# Changing a minibinder against an M48 family metallopeptidase

Target, an M48 family metallopeptidase from Lachnospiraceae (possibly one domain): MCRGGRRKPLRTVRKKEDPQRKQNRELARQRITRRVEYFAPLVGVTYNRIFIKEQKTRWGSCSSLGNLNFNWKLILLNEELLDYVVVHELAHRKQMNHSPTFWAEVERVLPDYRERRRRLKECRV

Starting binder, 67 residues: QLNLSPKEQKLLMFDYFDLLEGGGSDEPEDEFSKAIRKFGENFKKKNPELYEKFKKEYLEFYAQEYQ

Here is the predicted structure of the unmutated complex.
């Protein structure tokens, strides 16, 4: 899972979205939205919209408008790692940087965030 | 435009670079994102050196996030 291999796309033309890809994003939306709704009040922020994406290089991001973008593959991870990414992106609503103040917000909500972050670094996006 | 501070320009350019990072999405692109694409494309034409500076800072930002 973490350090797992990845499927290599072929150069053949892919047809329209297949049912499994759509179902994965729908499941991811359901689970991730539930965790965002749980953590947003704990972090003490609001957000605009949630987008479930197939990002290649990251687990999530937060736009200046407060759009939260999450990689659908988060649902393949242990829930503690999914939660860490959710809290991380919500904390960007308070600090759009990785200063000590940013990490203090993450730590306030998830006291063990350093261990979760360490475990996440072993996972390939 | 117009009287955006460097900090404001950087935040909007981070939004732009994040859109370029891309991947498919489960929902259509909203009006904010469409405006950010236009902003970033114009910014690149008008401010090529600052564009590259912000791109480097964007990549460093995400190197810190999940590394």

The target's site includes a basic patch (R21, R25, R29, R49, K53), a stretch from R58 to N69, and a histidine cluster (H88, H92, H98) beside E89. The binder's first loop lies along the basic patch, its first helix meets the middle stretch, and its third helix reaches the histidines.

Nothing here is measured in a lab: every structure and outcome is a computed prediction. Each mutant is made from, and compared with, the incumbent, the best design so far.

## E21->R and E65->D

Do these changes help, hurt, or make no difference?

Result: They are predicted to hurt badly. In the incumbent, binder E21 forms a salt bridge with target R58, and binder E65 hydrogen-bonds to target H88. The mutant cannot be placed reliably. Arginine may repel target R58 and aspartate may fall short, but neither effect is isolated.

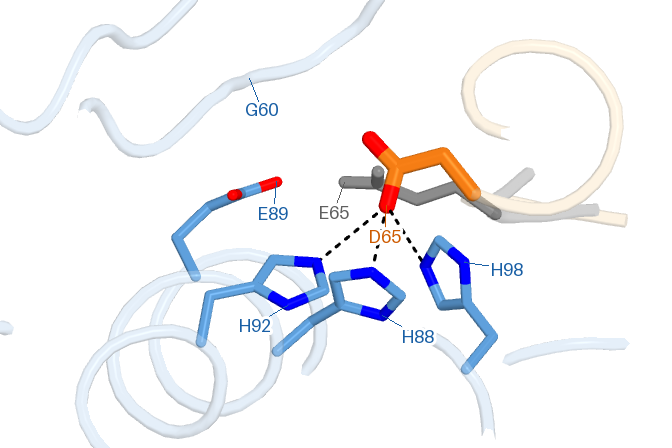
E65->D near target H88, E89 and H98, with the old side chain gray, the new one orange and target residues blue. These views use one predicted model apiece and draw its polar contacts as dashes; a bond that most other predictions lack is treated as absent in the text.

## L11->Y, P28->E and Y66->S

How does this set rate as a modification to binding?

Result: Very harmful, by prediction. Binder Y66 normally nestles against target R58, W59, V85 and L120 and hydrogen-bonds to E89. Binder L11 rests on target M96, while binder P28 only grazes target F51. No dependable pose emerges, and the lost tyrosine is one plausible cause.

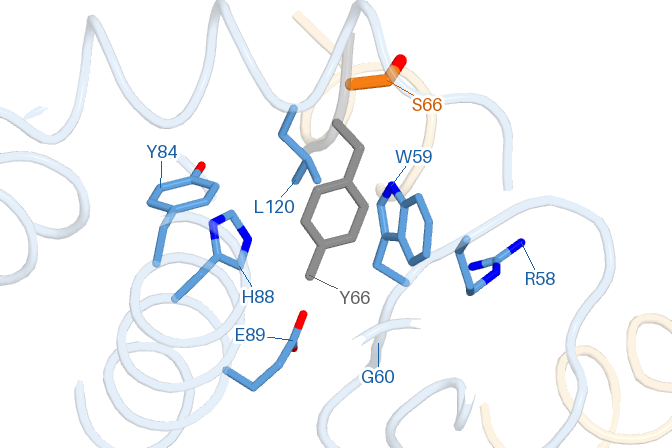
Y66->S among target W59, E89 and L120.

## G23->Y, E27->D and E65->H

What should these changes do to binding strength, if anything?

Result: They are expected to weaken it. Binder Y23 gains a hydrogen bond to target R58, and binder H65 bonds to target H88, E89 and H98. However, shortening binder E27 forfeits salt bridges to target R29 and R49, and binder E21 loses its bonds to target T57. These losses may outweigh the gains.

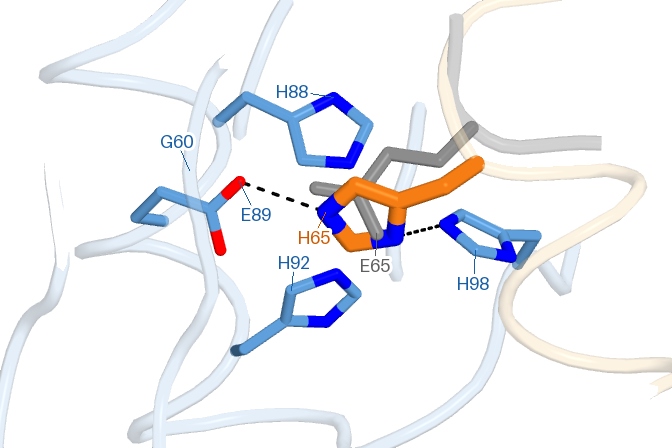
E65->H beside target H88, E89, H92 and H98.

## S25->A and Q64->E

True or false: this mutant outperforms the incumbent in binding the target.

Result: True, as modelled, and both changes are kept. Binder A25 still leans on target K53 and adds a backbone hydrogen bond to target R25. Binder E64 retains its backbone bond to target R117 and now hydrogen-bonds to target H98. Either change could supply the gain.

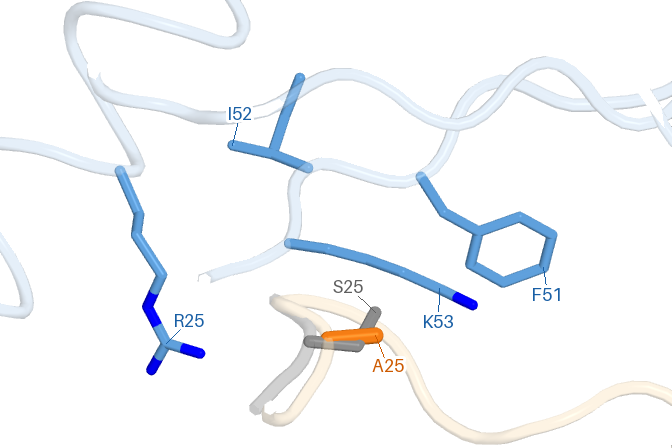
S25->A near target R25, F51 and K53.

## F61->Y and E64->L

Does this pair help, hurt, or leave things level?

Result: It is predicted to hurt. Binder F61 lies against target H92, M96, N97 and H98. Tyrosine hydrogen-bonds to H92 but stays packed only against H98. Binder L64, being nonpolar, cannot keep the side-chain bond to target H98.

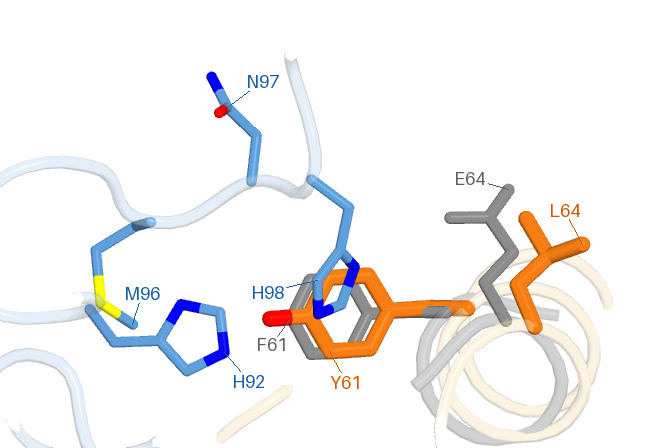
F61->Y and E64->L beside target H92, M96, N97 and H98.

## F61->V and Y66->F

As modifications to binding, how do these rate?

Result: Most likely very harmful, the prediction says. Binder V61 only brushes target H98, apparently too small to replace the ring. Binder F66 lacks the hydroxyl that bonded to target E89, and it slips away from target W59 and L120, keeping only R58.

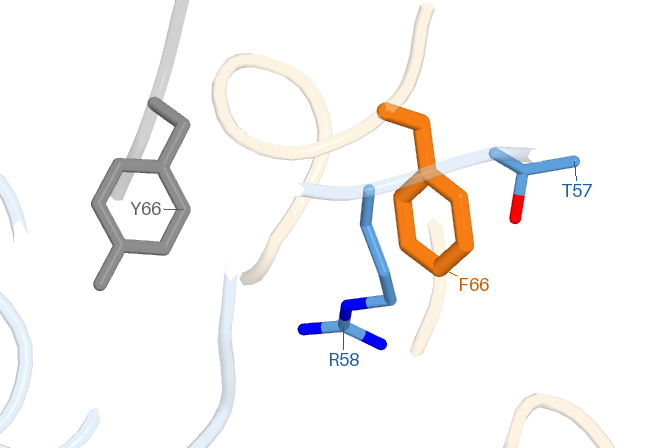
Y66->F near target T57 and R58, with the old binder overlaid on the new pose.

## G24->E and E65->S

What effect on binding strength would you expect?

Result: A predicted strengthening, and both changes carry forward. Binder position 24 trades a backbone bond with target E54 for a salt bridge with target R21. Binder S65 hydrogen-bonds to target H88 and H98 without putting a negative charge beside target E89. Both changes plausibly improve the charge match.

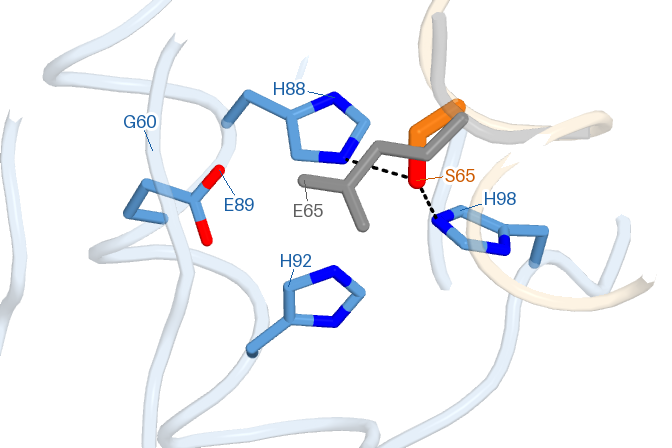
E65->S beside target H88, E89 and H98.

## D18->S and Y66->L

True or false: this pair beats the incumbent.

Result: False, its predicted binding is far worse. Binder S18 keeps aspartate's hydrogen bond to target S61 but loses the bond to N69 and the salt bridge to R58. Binder L66 gives up tyrosine's contacts, making only a backbone bond to target K121.

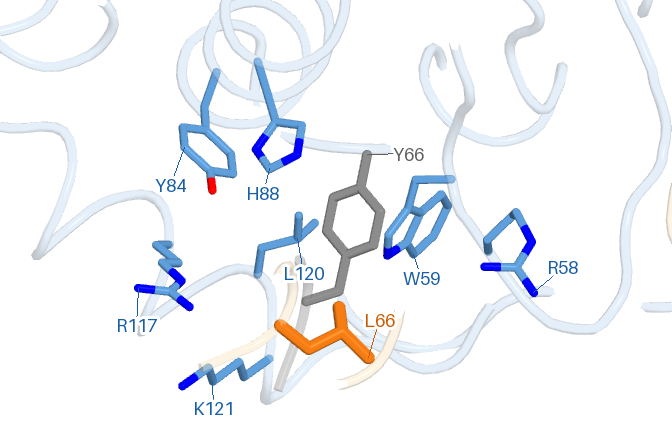
Y66->L near target W59, L120 and K121.

## L12->F, Y58->F and Y62->M

Is this combination helpful, hurtful, or neutral?

Result: It is predicted to help, and becomes the incumbent. Binder F58 drops its hydrogen bond to target R58, and binder M62 stays against that arginine while leaving target S61. Binder F12, like leucine, merely grazes target S64. Elsewhere, binder D18 gains a backbone bond to target R58, but the contacts do not clearly explain the improvement.

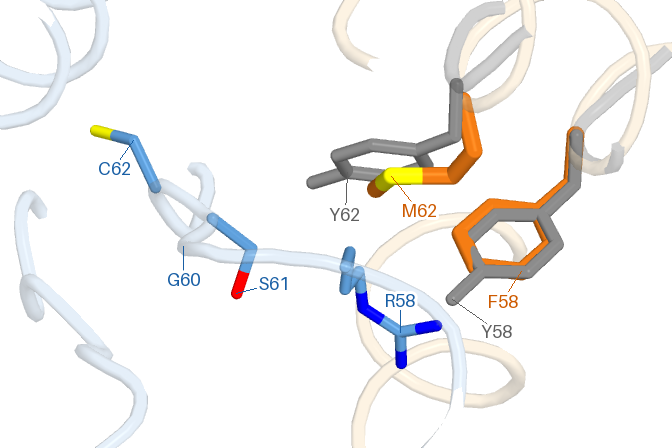
Y62->M and Y58->F around target R58 and S61.

## D15->N and E27->D

How would you rate these changes for binding?

Result: Severely harmful, as computed, with no trustworthy pose. In the incumbent, binder D15 hydrogen-bonds to the side chain and backbone of target S64, and binder E27 pairs with target R29 and R49. Though conservative, the changes remove a charge and shorten a side chain, and either could matter.

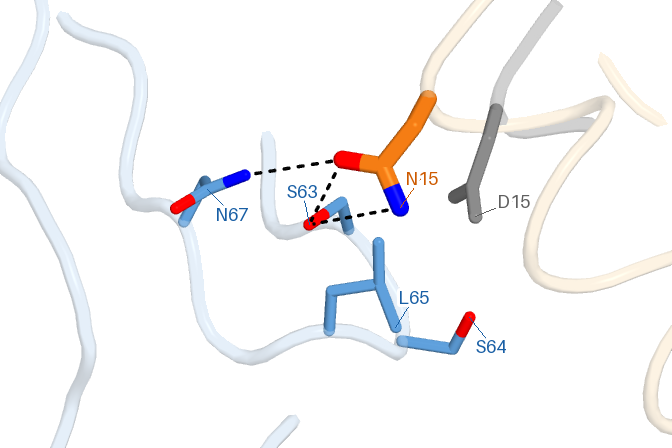
D15->N beside target S63 and S64.

## D18->Q, A25->Y and E64->A

What, if anything, happens to binding strength?

Result: It is expected to fall sharply. Neutral binder Q18 still bonds to target S61 but loses R58 and N69. Binder Y25 loses contact with target R25 and F51, and binder A64 cannot hydrogen-bond to target H98. Binder D26 and E27 also shed contacts, suggesting a disturbed loop.

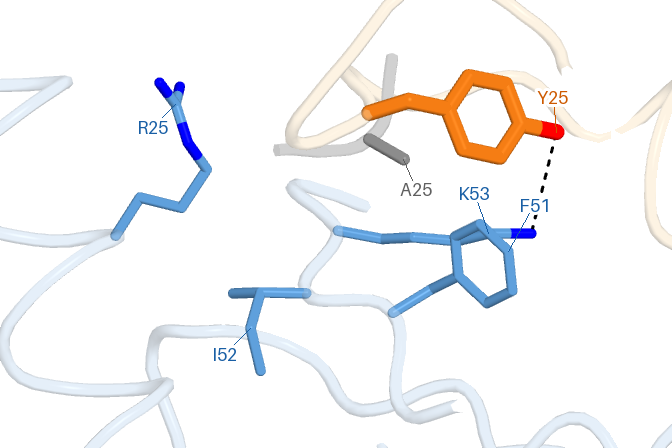
A25->Y near target R25, F51 and K53.

## K10->R, A25->S and S65->E

True or false: this mutant binds better than the incumbent.

Result: False, it is predicted to underperform. Binder position 10 has no lasting contact either way. Binder S25 lets go of target R25 and F51. Binder E65 bonds to target H88 and H92 but returns a negative charge beside E89, while neighbouring binder Y66 loses some packing.

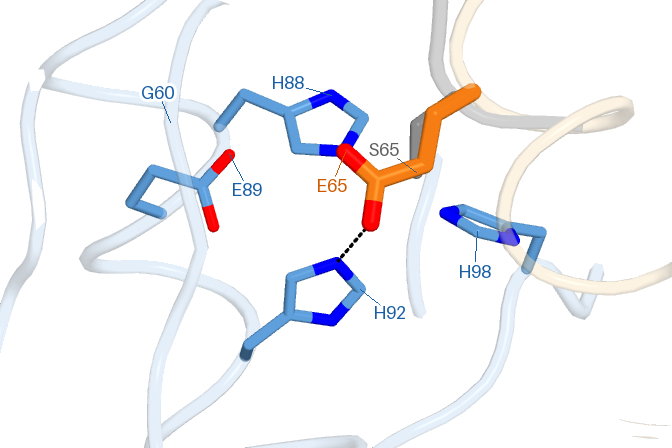
S65->E beside target H88, E89 and H92.

## F61->H and S65->W

Do these changes help, hurt, or do neither?

Result: They hurt modelled binding. Binder H61 keeps target H98 but loses H92 and N97. Binder W65 presses against target H88, E89 and H98, while binder Y66 parts from target V85 and H88, perhaps crowded by the tryptophan.

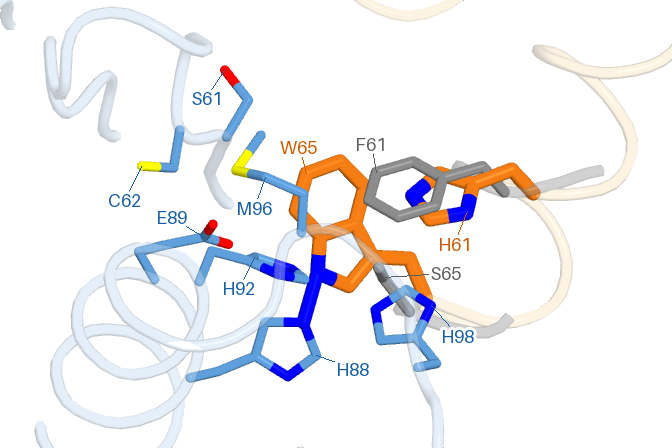
S65->W and F61->H around target H88, H92 and H98.

## D26->Q, P28->E and Y66->L

How does this combination rate for binding?

Result: Highly harmful in prediction, and the binder's placement becomes uncertain. In the incumbent, binder D26 forms a salt bridge with target R29 and hydrogen-bonds to the backbone of target I52, whereas binder P28 is peripheral. The aspartate's charge and binder Y66's ring vanish together, so blame cannot be divided.

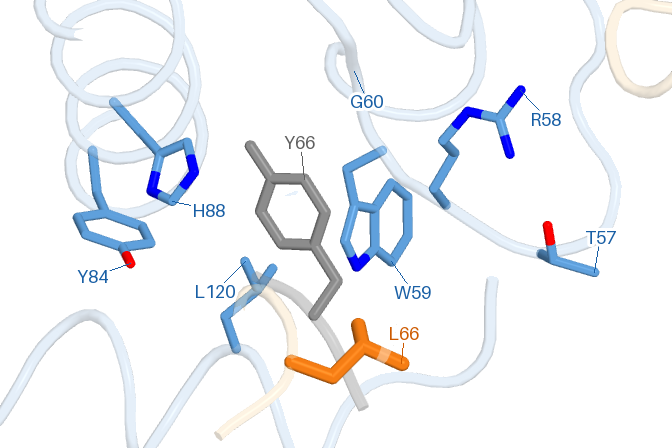
Y66->L near target W59, H88 and L120.

## L11->F and F61->L

What would you expect this pair to do to binding?

Result: Weaken it greatly, according to the prediction. Binder F11 only skims target M96, where leucine sat snugly. Binder L61 loses target H92 and hardly reaches N97 and H98. Shape seems to matter here, since both replacements remain hydrophobic.

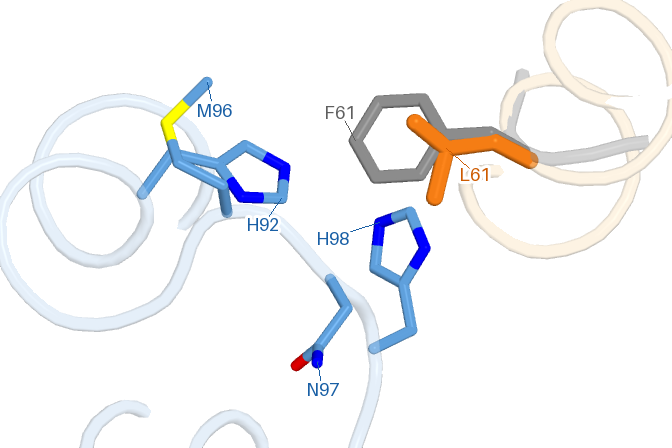
F61->L beside target H92, N97 and H98.

## D30->W and Y66->F

True or false: these changes improve on the incumbent.

Result: False, computed binding is worse. Binder W30 loses aspartate's hydrogen bond to target N67. Binder F66 preserves the ring's packing but cannot bond to target E89. This suggests a role for the hydroxyl, without isolating it.

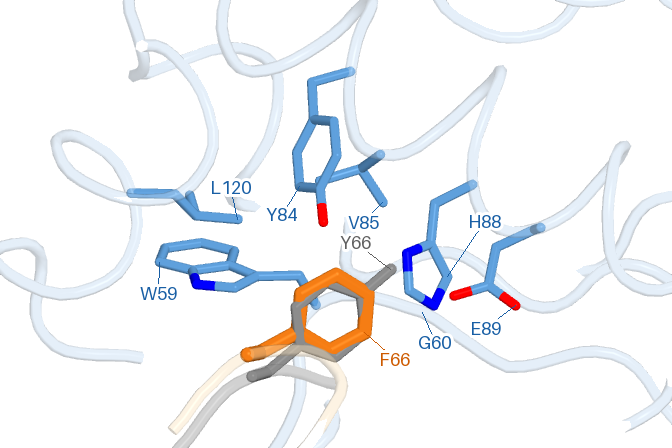
Y66->F among target W59, V85, E89 and L120.

## E24->R, F58->Y and E64->D

Does this set help, hurt, or change nothing?

Result: It is predicted to hurt greatly. Binder R24 finds a salt bridge with target E17 but sits near positive target R21 and R25, which probably repel it. The shorter binder D64 loses its hydrogen bond to target H98. Binder Y58 regains its bond to target R58 without rescuing the mutant.

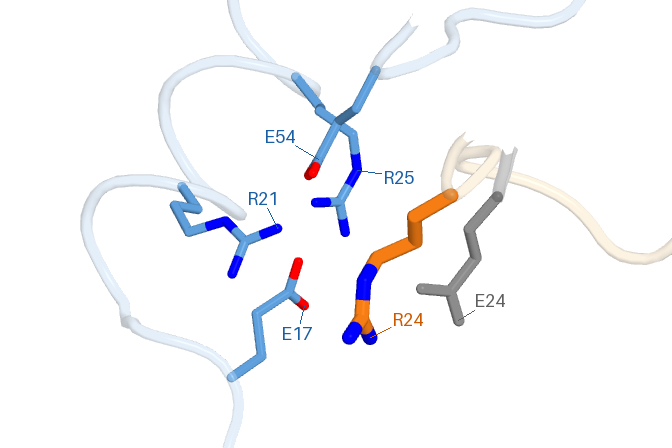
E24->R near target E17, R21, R25 and E54.

## The final design

The best design is the L12->F, Y58->F and Y62->M mutant, which also carries S25->A, Q64->E, G24->E and E65->S. Its predicted binding is far better than the starting binder's, and its interface is modelled with confidence.

Final sequence: QLNLSPKEQKLFMFDYFDLLEGGEADEPEDEFSKAIRKFGENFKKKNPELYEKFKKEFLEFMAESYQ

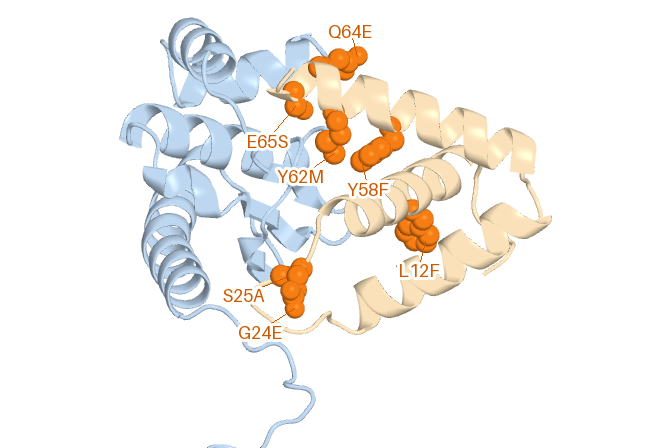
The final complex, with the target pale blue, the binder pale orange and side chains that differ from the start as orange spheres.

## What does this target want from a binder?

Every mutant combines changes, so preferences at single positions are inferences.

Along the target's basic patch, the predictions favor an acidic binder loop: E24, D26 and a full-length E27, with a small alanine at 25. In the first helix, they favor binder D18 and E21 pairing with target R58, binder D15 bonding to target S64, and binder L11 against target M96.

In the third helix, they favor binder F61 against target H92 and H98, binder E64 reaching target H98, and a small, uncharged serine at binder 65. Binder Y66 supplies both a ring for target W59, V85 and L120 and a hydroxyl for E89.

The predictions disfavor positive charge at binder 21 or 24, shortened or neutralized interface acids, acidic or bulky residues at binder 65, and every tested replacement of binder F61 or Y66.